# Shaping a nanobody against an NtrC family regulator

The target is an NtrC family transcriptional regulator from Enterobacteriaceae, possibly a single domain of it. The site is mostly helical, with adjoining loops, and mixes hydrophobic and acidic side chains.

Target sequence: MGIEELLGEQGYAHLSQLLSGYLNDKQIALINKNMVREFSLHNVVNSLTILNASKTMGHIETIIAEWQHTLGFNFNNNLIISLYIHLSCMIERLVMRNEITHYKNLAEFNEQHGDFIAMVNHSFQRLKILYNVALPIAEIGYIHDIFELRIEDFRW

Starting nanobody: QVQLQESGGGLVQAGGSLRLSCAASGNIDNFKYTGWYRQAPGKEREFVAGIFNDAPEFYADSVKGRFTISRDNAKNTVYLQMNSLKPEDTAVYYCAVRIGFLGLFRSSSRYWGQGTQVTVSS

Predicted starting complex, target first:
Amino acid sequence: MGIEELLGEQGYAHLSQLLSGYLNDKQIALINKNMVREFSLHNVVNSLTILNASKTMGHIETIIAEWQHTLGFNFNNNLIISLYIHLSCMIERLVMRNEITHYKNLAEFNEQHGDFIAMVNHSFQRLKILYNVALPIAEIGYIHDIFELRIEDFRW
Amino acid sequence: QVQLQESGGGLVQAGGSLRLSCAASGNIDNFKYTGWYRQAPGKEREFVAGIFNDAPEFYADSVKGRFTISRDNAKNTVYLQMNSLKPEDTAVYYCAVRIGFLGLFRSSSRYWGQGTQVTVSS
């Protein structure tokens, strides 16, 4: 069974179909959550050079839970994986003082998405203090791009 | 069509308070995100405060601690309580809503009111 089968949209449905005779929905969801987290950890470990991957992902897990509550829907596996990997790499960039400061249409993004920017800044308040870093609006723009890309797949 | 009408603007002295109201046509429970924005002369429109579903309210740094956003679903109305007003708060204030699950991520899903002028004299 390939990683794409386990972690894609069909993978959760496939897992649920296989296990529904043996496990309840809560148990199946927990297995899926753990599989997504372990796959993400493997990729984060390979991507970070100075930060502890497991600790960094713990902070990000809290942020993802906060955003799911704030936005009022659960994220699919692909969005969660993208967020774990991207945010981990972003935090390391911030710590290394190598933050991204350029974003196409930055002024338009700032004007149009002040609500999203406020949500992200709120959720990163603790990490900005912990690591003594700033979070430029350009970095927030790339987070928004991940949502736009992965939320298209939700088409409901 | 969604229609929004702001009211409650006016002239106030620095240190004073105003309460803005935004009456919505249609059921405000269908609006996943509601917020207030402002535009001062010669400047771009900026986010002031927002309410997301059942999550806590969010505020721009410049107004945090002084402004409070709220909704009254029974009256189909969103409010902005503005305290400790400063001359820098002078602007046209706009109510905005987003509908749908993806509204926060798409600018085209946002509906705007006509605006209400707030002027803070020193």

Structures and outcomes are computed, not measured: each effect comes from comparing predicted interfaces. Numbering is sequential along each chain rather than by an antibody scheme, and residues are the nanobody's unless marked as the target's. Each round mutates the current lead, initially the starting design.

## CDR3 and CDR2 on the target's helices

Problem 1. What does L102Y+F105G do in CDR3?

Solution. Predicted binding is reduced. In the lead, L102 rests on target I151, and F105 on target L71, F116, F147 and I151. Glycine plausibly leaves this hydrophobic patch uncovered, but the variant has no reliable pose and neither mutation is isolated.

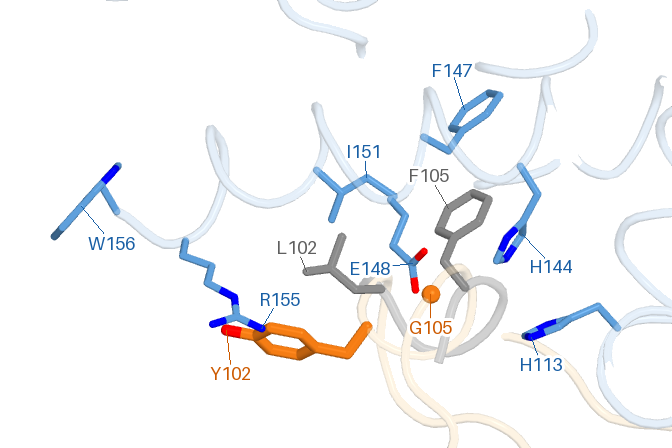
L102Y+F105G near target F147 and I151, with old side chains gray, new ones orange and target residues blue. These views use one predicted model apiece and draw its polar contacts as dashes; a bond that most other predictions lack is treated as absent in the text.

Problem 2. How does F52Y+F105S, spanning CDR2 and CDR3, fare?

Solution. It reduces predicted binding. F52 lies against target T70 and D115, while the variant cannot be placed with confidence. Small, polar serine may be a poor substitute for the F105 ring, though either mutation could contribute.

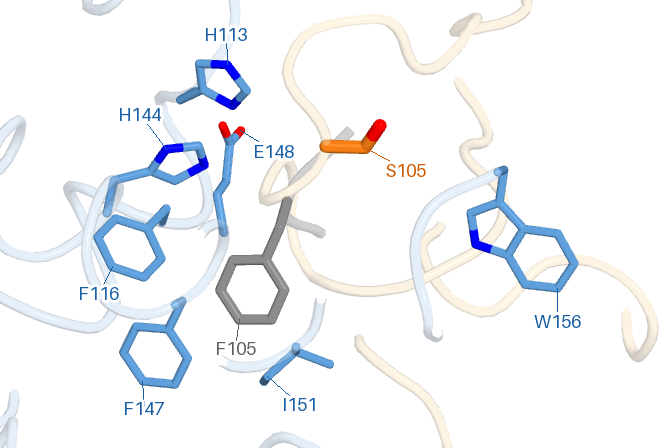
F105S beside target F116, F147 and I151.

Problem 3. What follows from N53I in CDR2?

Solution. Predicted binding is reduced. N53 hydrogen-bonds to the backbone of target L71, which an isoleucine side chain cannot do. That may explain the loss, although the new pose is uncertain.

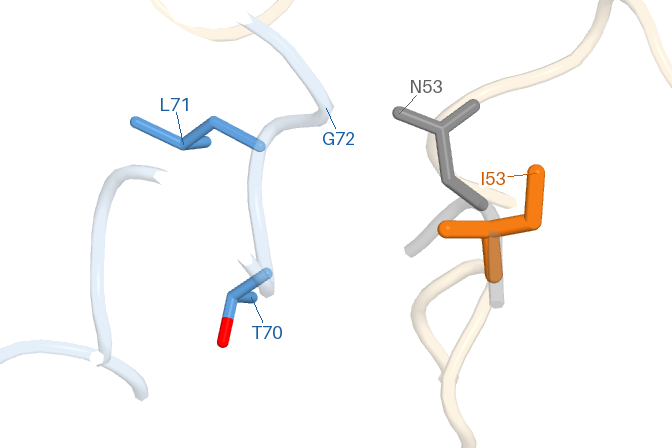
N53I with target T70, L71 and G72.

## CDR3 and its polar surroundings

Problem 4. What is the effect of S107T in CDR3?

Solution. Predicted binding is essentially unchanged, so serine stays. S107 sits against target Q112, while threonine only grazes target Q112 and H113. The extra methyl appears to add little.

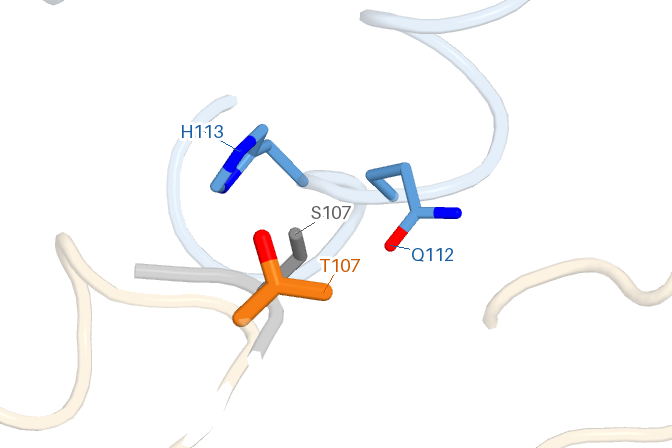
S107T beside target Q112 and H113.

Problem 5. What about R106V+S107Y in the same loop?

Solution. Predicted binding is greatly reduced. R106 only brushes target H113 and E152, S107 meets target Q112, and the variant finds no convincing pose. Losing a positive charge near an acid, or crowding position 107 with a ring, could be responsible.

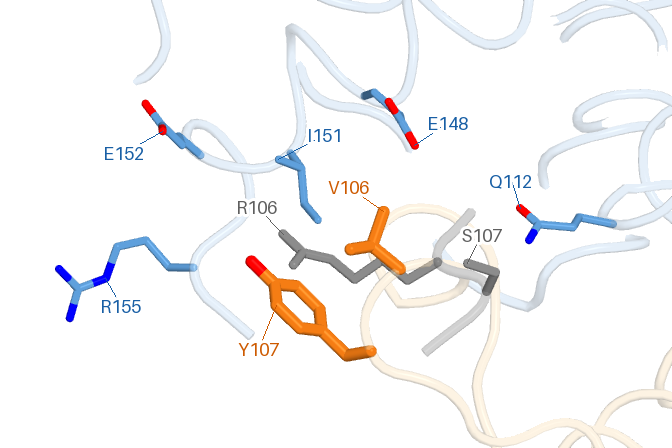
R106V+S107Y with target Q112, E148 and E152.

Problem 6. How does the lead respond to L102R in CDR3?

Solution. Predicted binding is improved, and this becomes the current lead. Arginine keeps leucine's packing against target I151 and adds a salt bridge to target E152. Its greasy stem and charged tip seem suited to this boundary between hydrophobic and acidic surface. Elsewhere, R45 reaches target E111 and R98 hydrogen-bonds to target H113, while L104 leaves target D115.

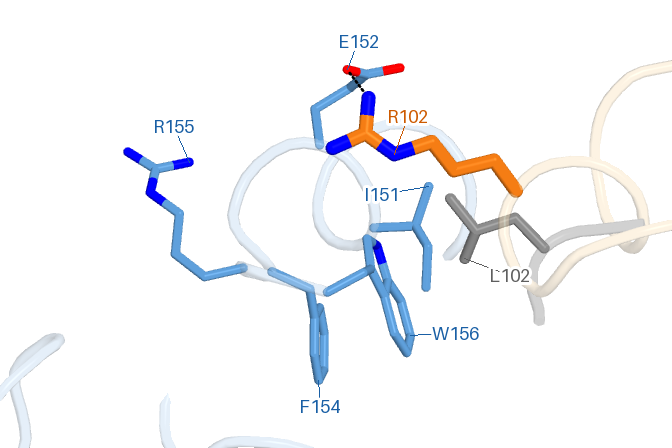
L102R next to target I151 and E152.

## CDR2 and the tip of CDR3

Problem 7. What does F52Y do by itself in CDR2?

Solution. It improves predicted binding and is carried forward with R102. The ring still meets target T70 and D115, though no longer target L71, and gains a hydrogen bond to target D115. Tyrosine's hydroxyl likely suits that acid. D54 and A55 also pick up target H69. In hindsight, F105S is the likelier cause of the loss in round 2.

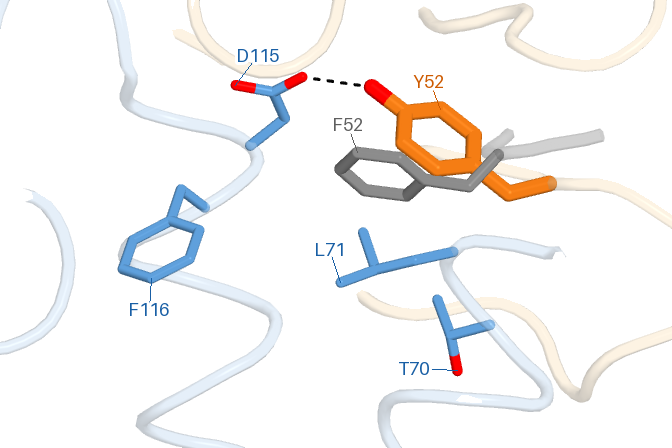
F52Y with target T70, L71 and D115.

Problem 8. What happens with F101Y in CDR3?

Solution. Predicted binding is sharply reduced. F101 nestles among target F73, I151, F154 and W156. A hydroxyl may be costly to bury in this nonpolar cluster, but there is no dependable pose to confirm it.

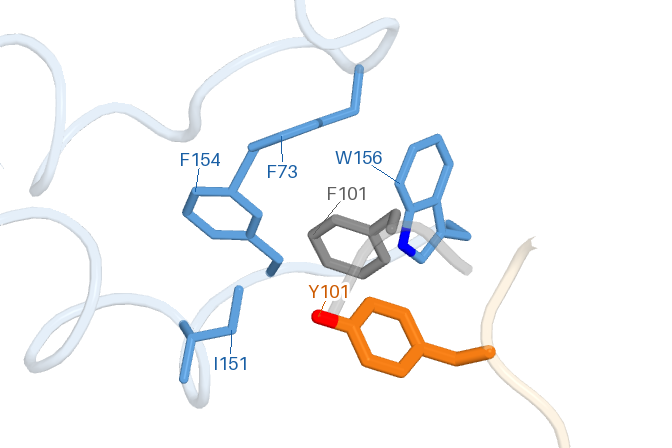
F101Y, laid onto the earlier design's pose, among target F73, I151, F154 and W156.

Problem 9. How does A55P+F101Y, in CDR2 and CDR3, compare with the current lead?

Solution. Again predicted binding is greatly reduced, and the pose is unresolved. A55 touches target H69 and T70 in the lead, and proline would restrict its backbone. Since F101Y alone causes a large loss, proline's own effect is unknown.

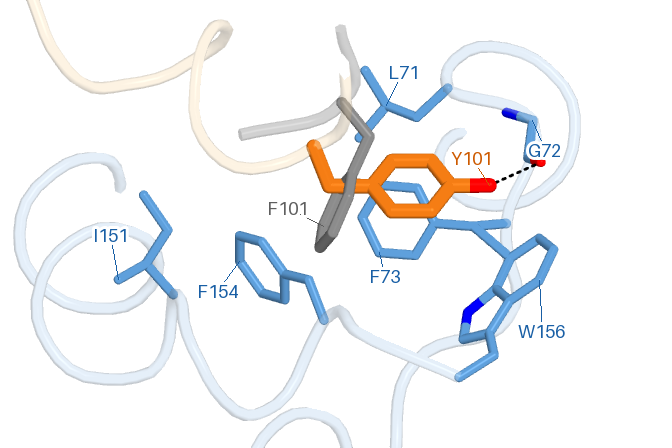
F101Y near target F73, F154 and W156.

Problem 10. What comes of N53R in CDR2?

Solution. Predicted binding is strongly reduced. In the current lead, N53 hydrogen-bonds to the backbone of target T70. Arginine merely skims target G72, and D54 and A55 lose target H69. Taken with N53I, this suggests a need for a short polar side chain.

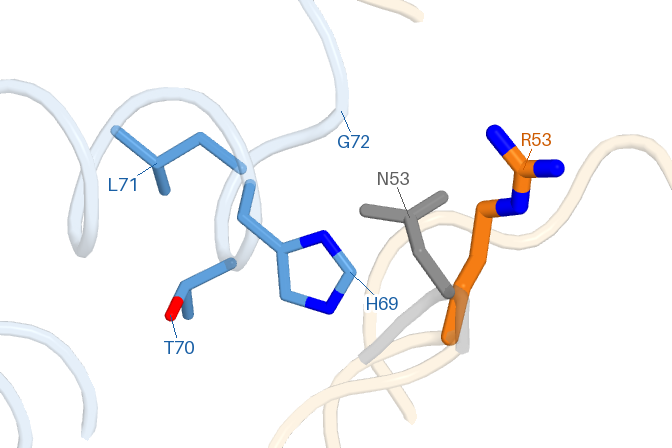
N53R beside target H69, T70 and G72.

Problem 11. What does R102F do in CDR3?

Solution. It greatly reduces predicted binding. Here R102 lies along target I151 and hydrogen-bonds to its backbone, while the variant has no trustworthy pose. Phenylalanine, like the original leucine, offers no polar tip, and its rigid ring may also fit poorly.

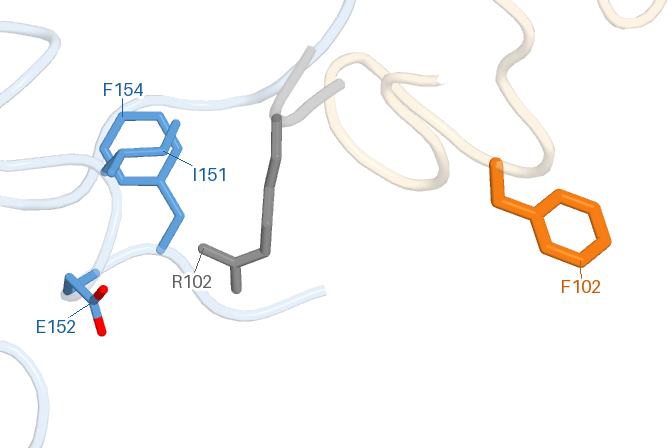
R102F, overlaid on the earlier design's pose, with target I151, E152 and F154.

## Around target D115 and the neighboring patches

Problem 12. How does Y52M fare in CDR2?

Solution. Predicted binding is reduced by a large margin. Methionine still contacts target T70 and D115 and reaches target M119, but the hydrogen bond to target D115 is gone. N53 and D54 lose their bonds to the target too. Packing alone apparently cannot replace tyrosine.

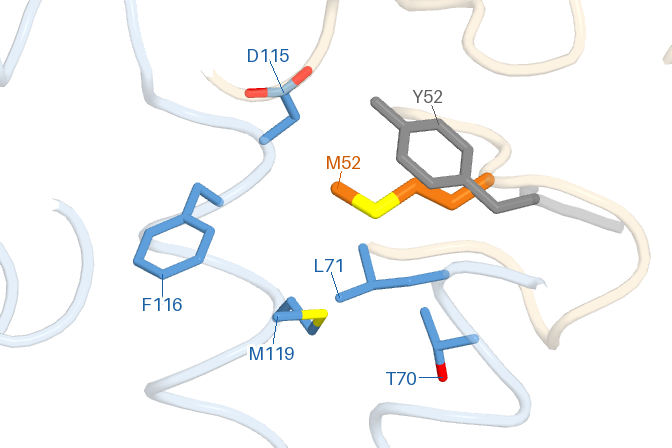
Y52M with target T70, D115 and M119.

Problem 13. What results from R98A+F101V in CDR3?

Solution. Predicted binding is improved, and both mutations join the current lead. Alanine gives up R98's salt bridge to target D115 and its hydrogen bonds to target Q112 and H113. V101 retains target F73, F154 and W156 but loses target I151.

Elsewhere, K32 and Y37 gain hydrogen bonds to the target backbone at G72 and Q112, respectively, and Y33 trades target L71 for target D115. D54 and A55 release target H69. Smaller side chains may let the nanobody settle differently, but neither mutation can be credited alone.

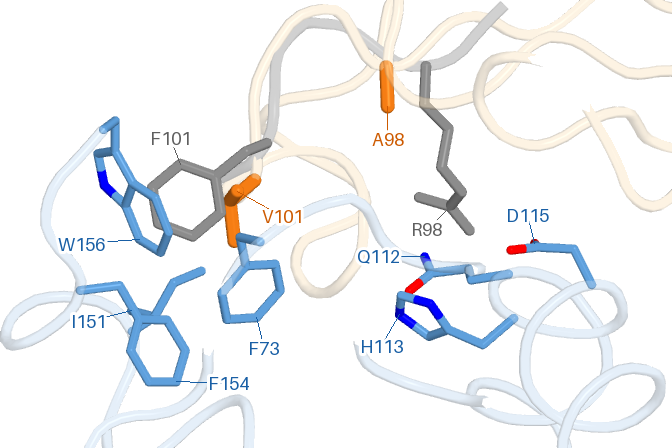
R98A+F101V with target F73, Q112, D115, F154 and W156.

Problem 14. What is the effect of Y52T in CDR2?

Solution. Predicted binding is reduced. Y52 covers target T70, L71 and D115, hydrogen-bonding to that aspartate's side chain and backbone. Threonine scarcely reaches target T70, and Y37 loses its bonds to target Q112 and G114. New contacts from E44, P56 and S107 do not compensate. Threonine's hydroxyl probably lacks the necessary reach.

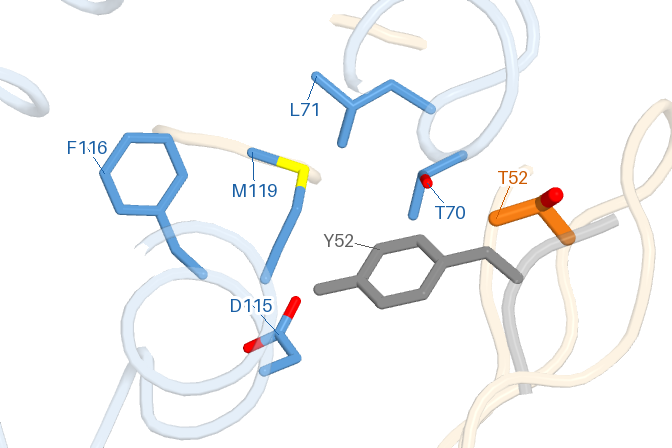
Y52T near target T70, L71 and D115.

Problem 15. What does F58Y do in CDR2?

Solution. It leaves predicted binding about unchanged, so phenylalanine stays. Either ring rests on target T70, A118, M119 and H122, and the hydroxyl finds no evident partner.

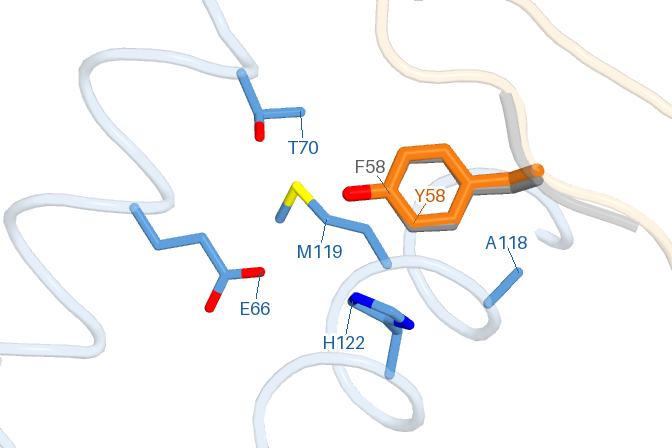
F58Y against target T70, A118, M119 and H122.

## The whole interface

The best design is the lead from round 13, carrying F52Y+R98A+F101V+L102R. Its predicted binding is greatly improved over the start, and its interface is modelled with confidence.

Final sequence: QVQLQESGGGLVQAGGSLRLSCAASGNIDNFKYTGWYRQAPGKEREFVAGIYNDAPEFYADSVKGRFTISRDNAKNTVYLQMNSLKPEDTAVYYCAVAIGVRGLFRSSSRYWGQGTQVTVSS

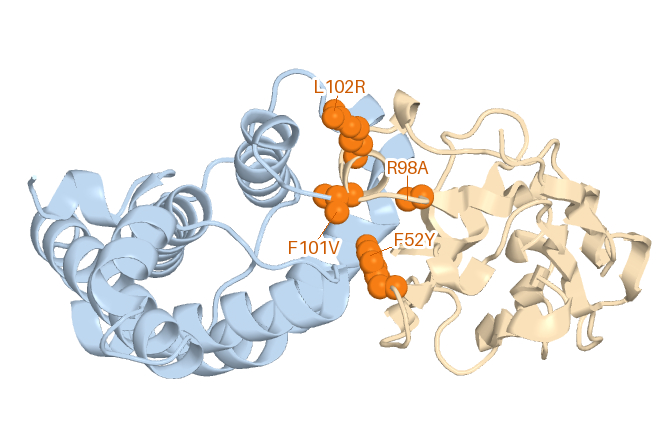
The final complex, with the target pale blue, the nanobody pale orange and side chains that differ from the start as orange spheres.

The predictions favor a binder that surrounds target D115 with polar partners: Y37, R110 and Y52, which supplies both a ring and a hydroxyl. They favor asparagine at 53 to bond with the target backbone, and arginine at 102 beside target I151 and E152, where R106 also forms a salt bridge.

The hydrophobic patches appear to want phenylalanine at 105, an aromatic ring at 58, and a nonpolar side chain at 101, with valine favored when paired with A98. The predictions argue against tyrosine at 101, phenylalanine at 102, isoleucine or arginine at 53, and methionine or threonine at 52. Shrinking F105 and introducing R106V+S107Y also look unfavorable, though that evidence comes only from paired mutations.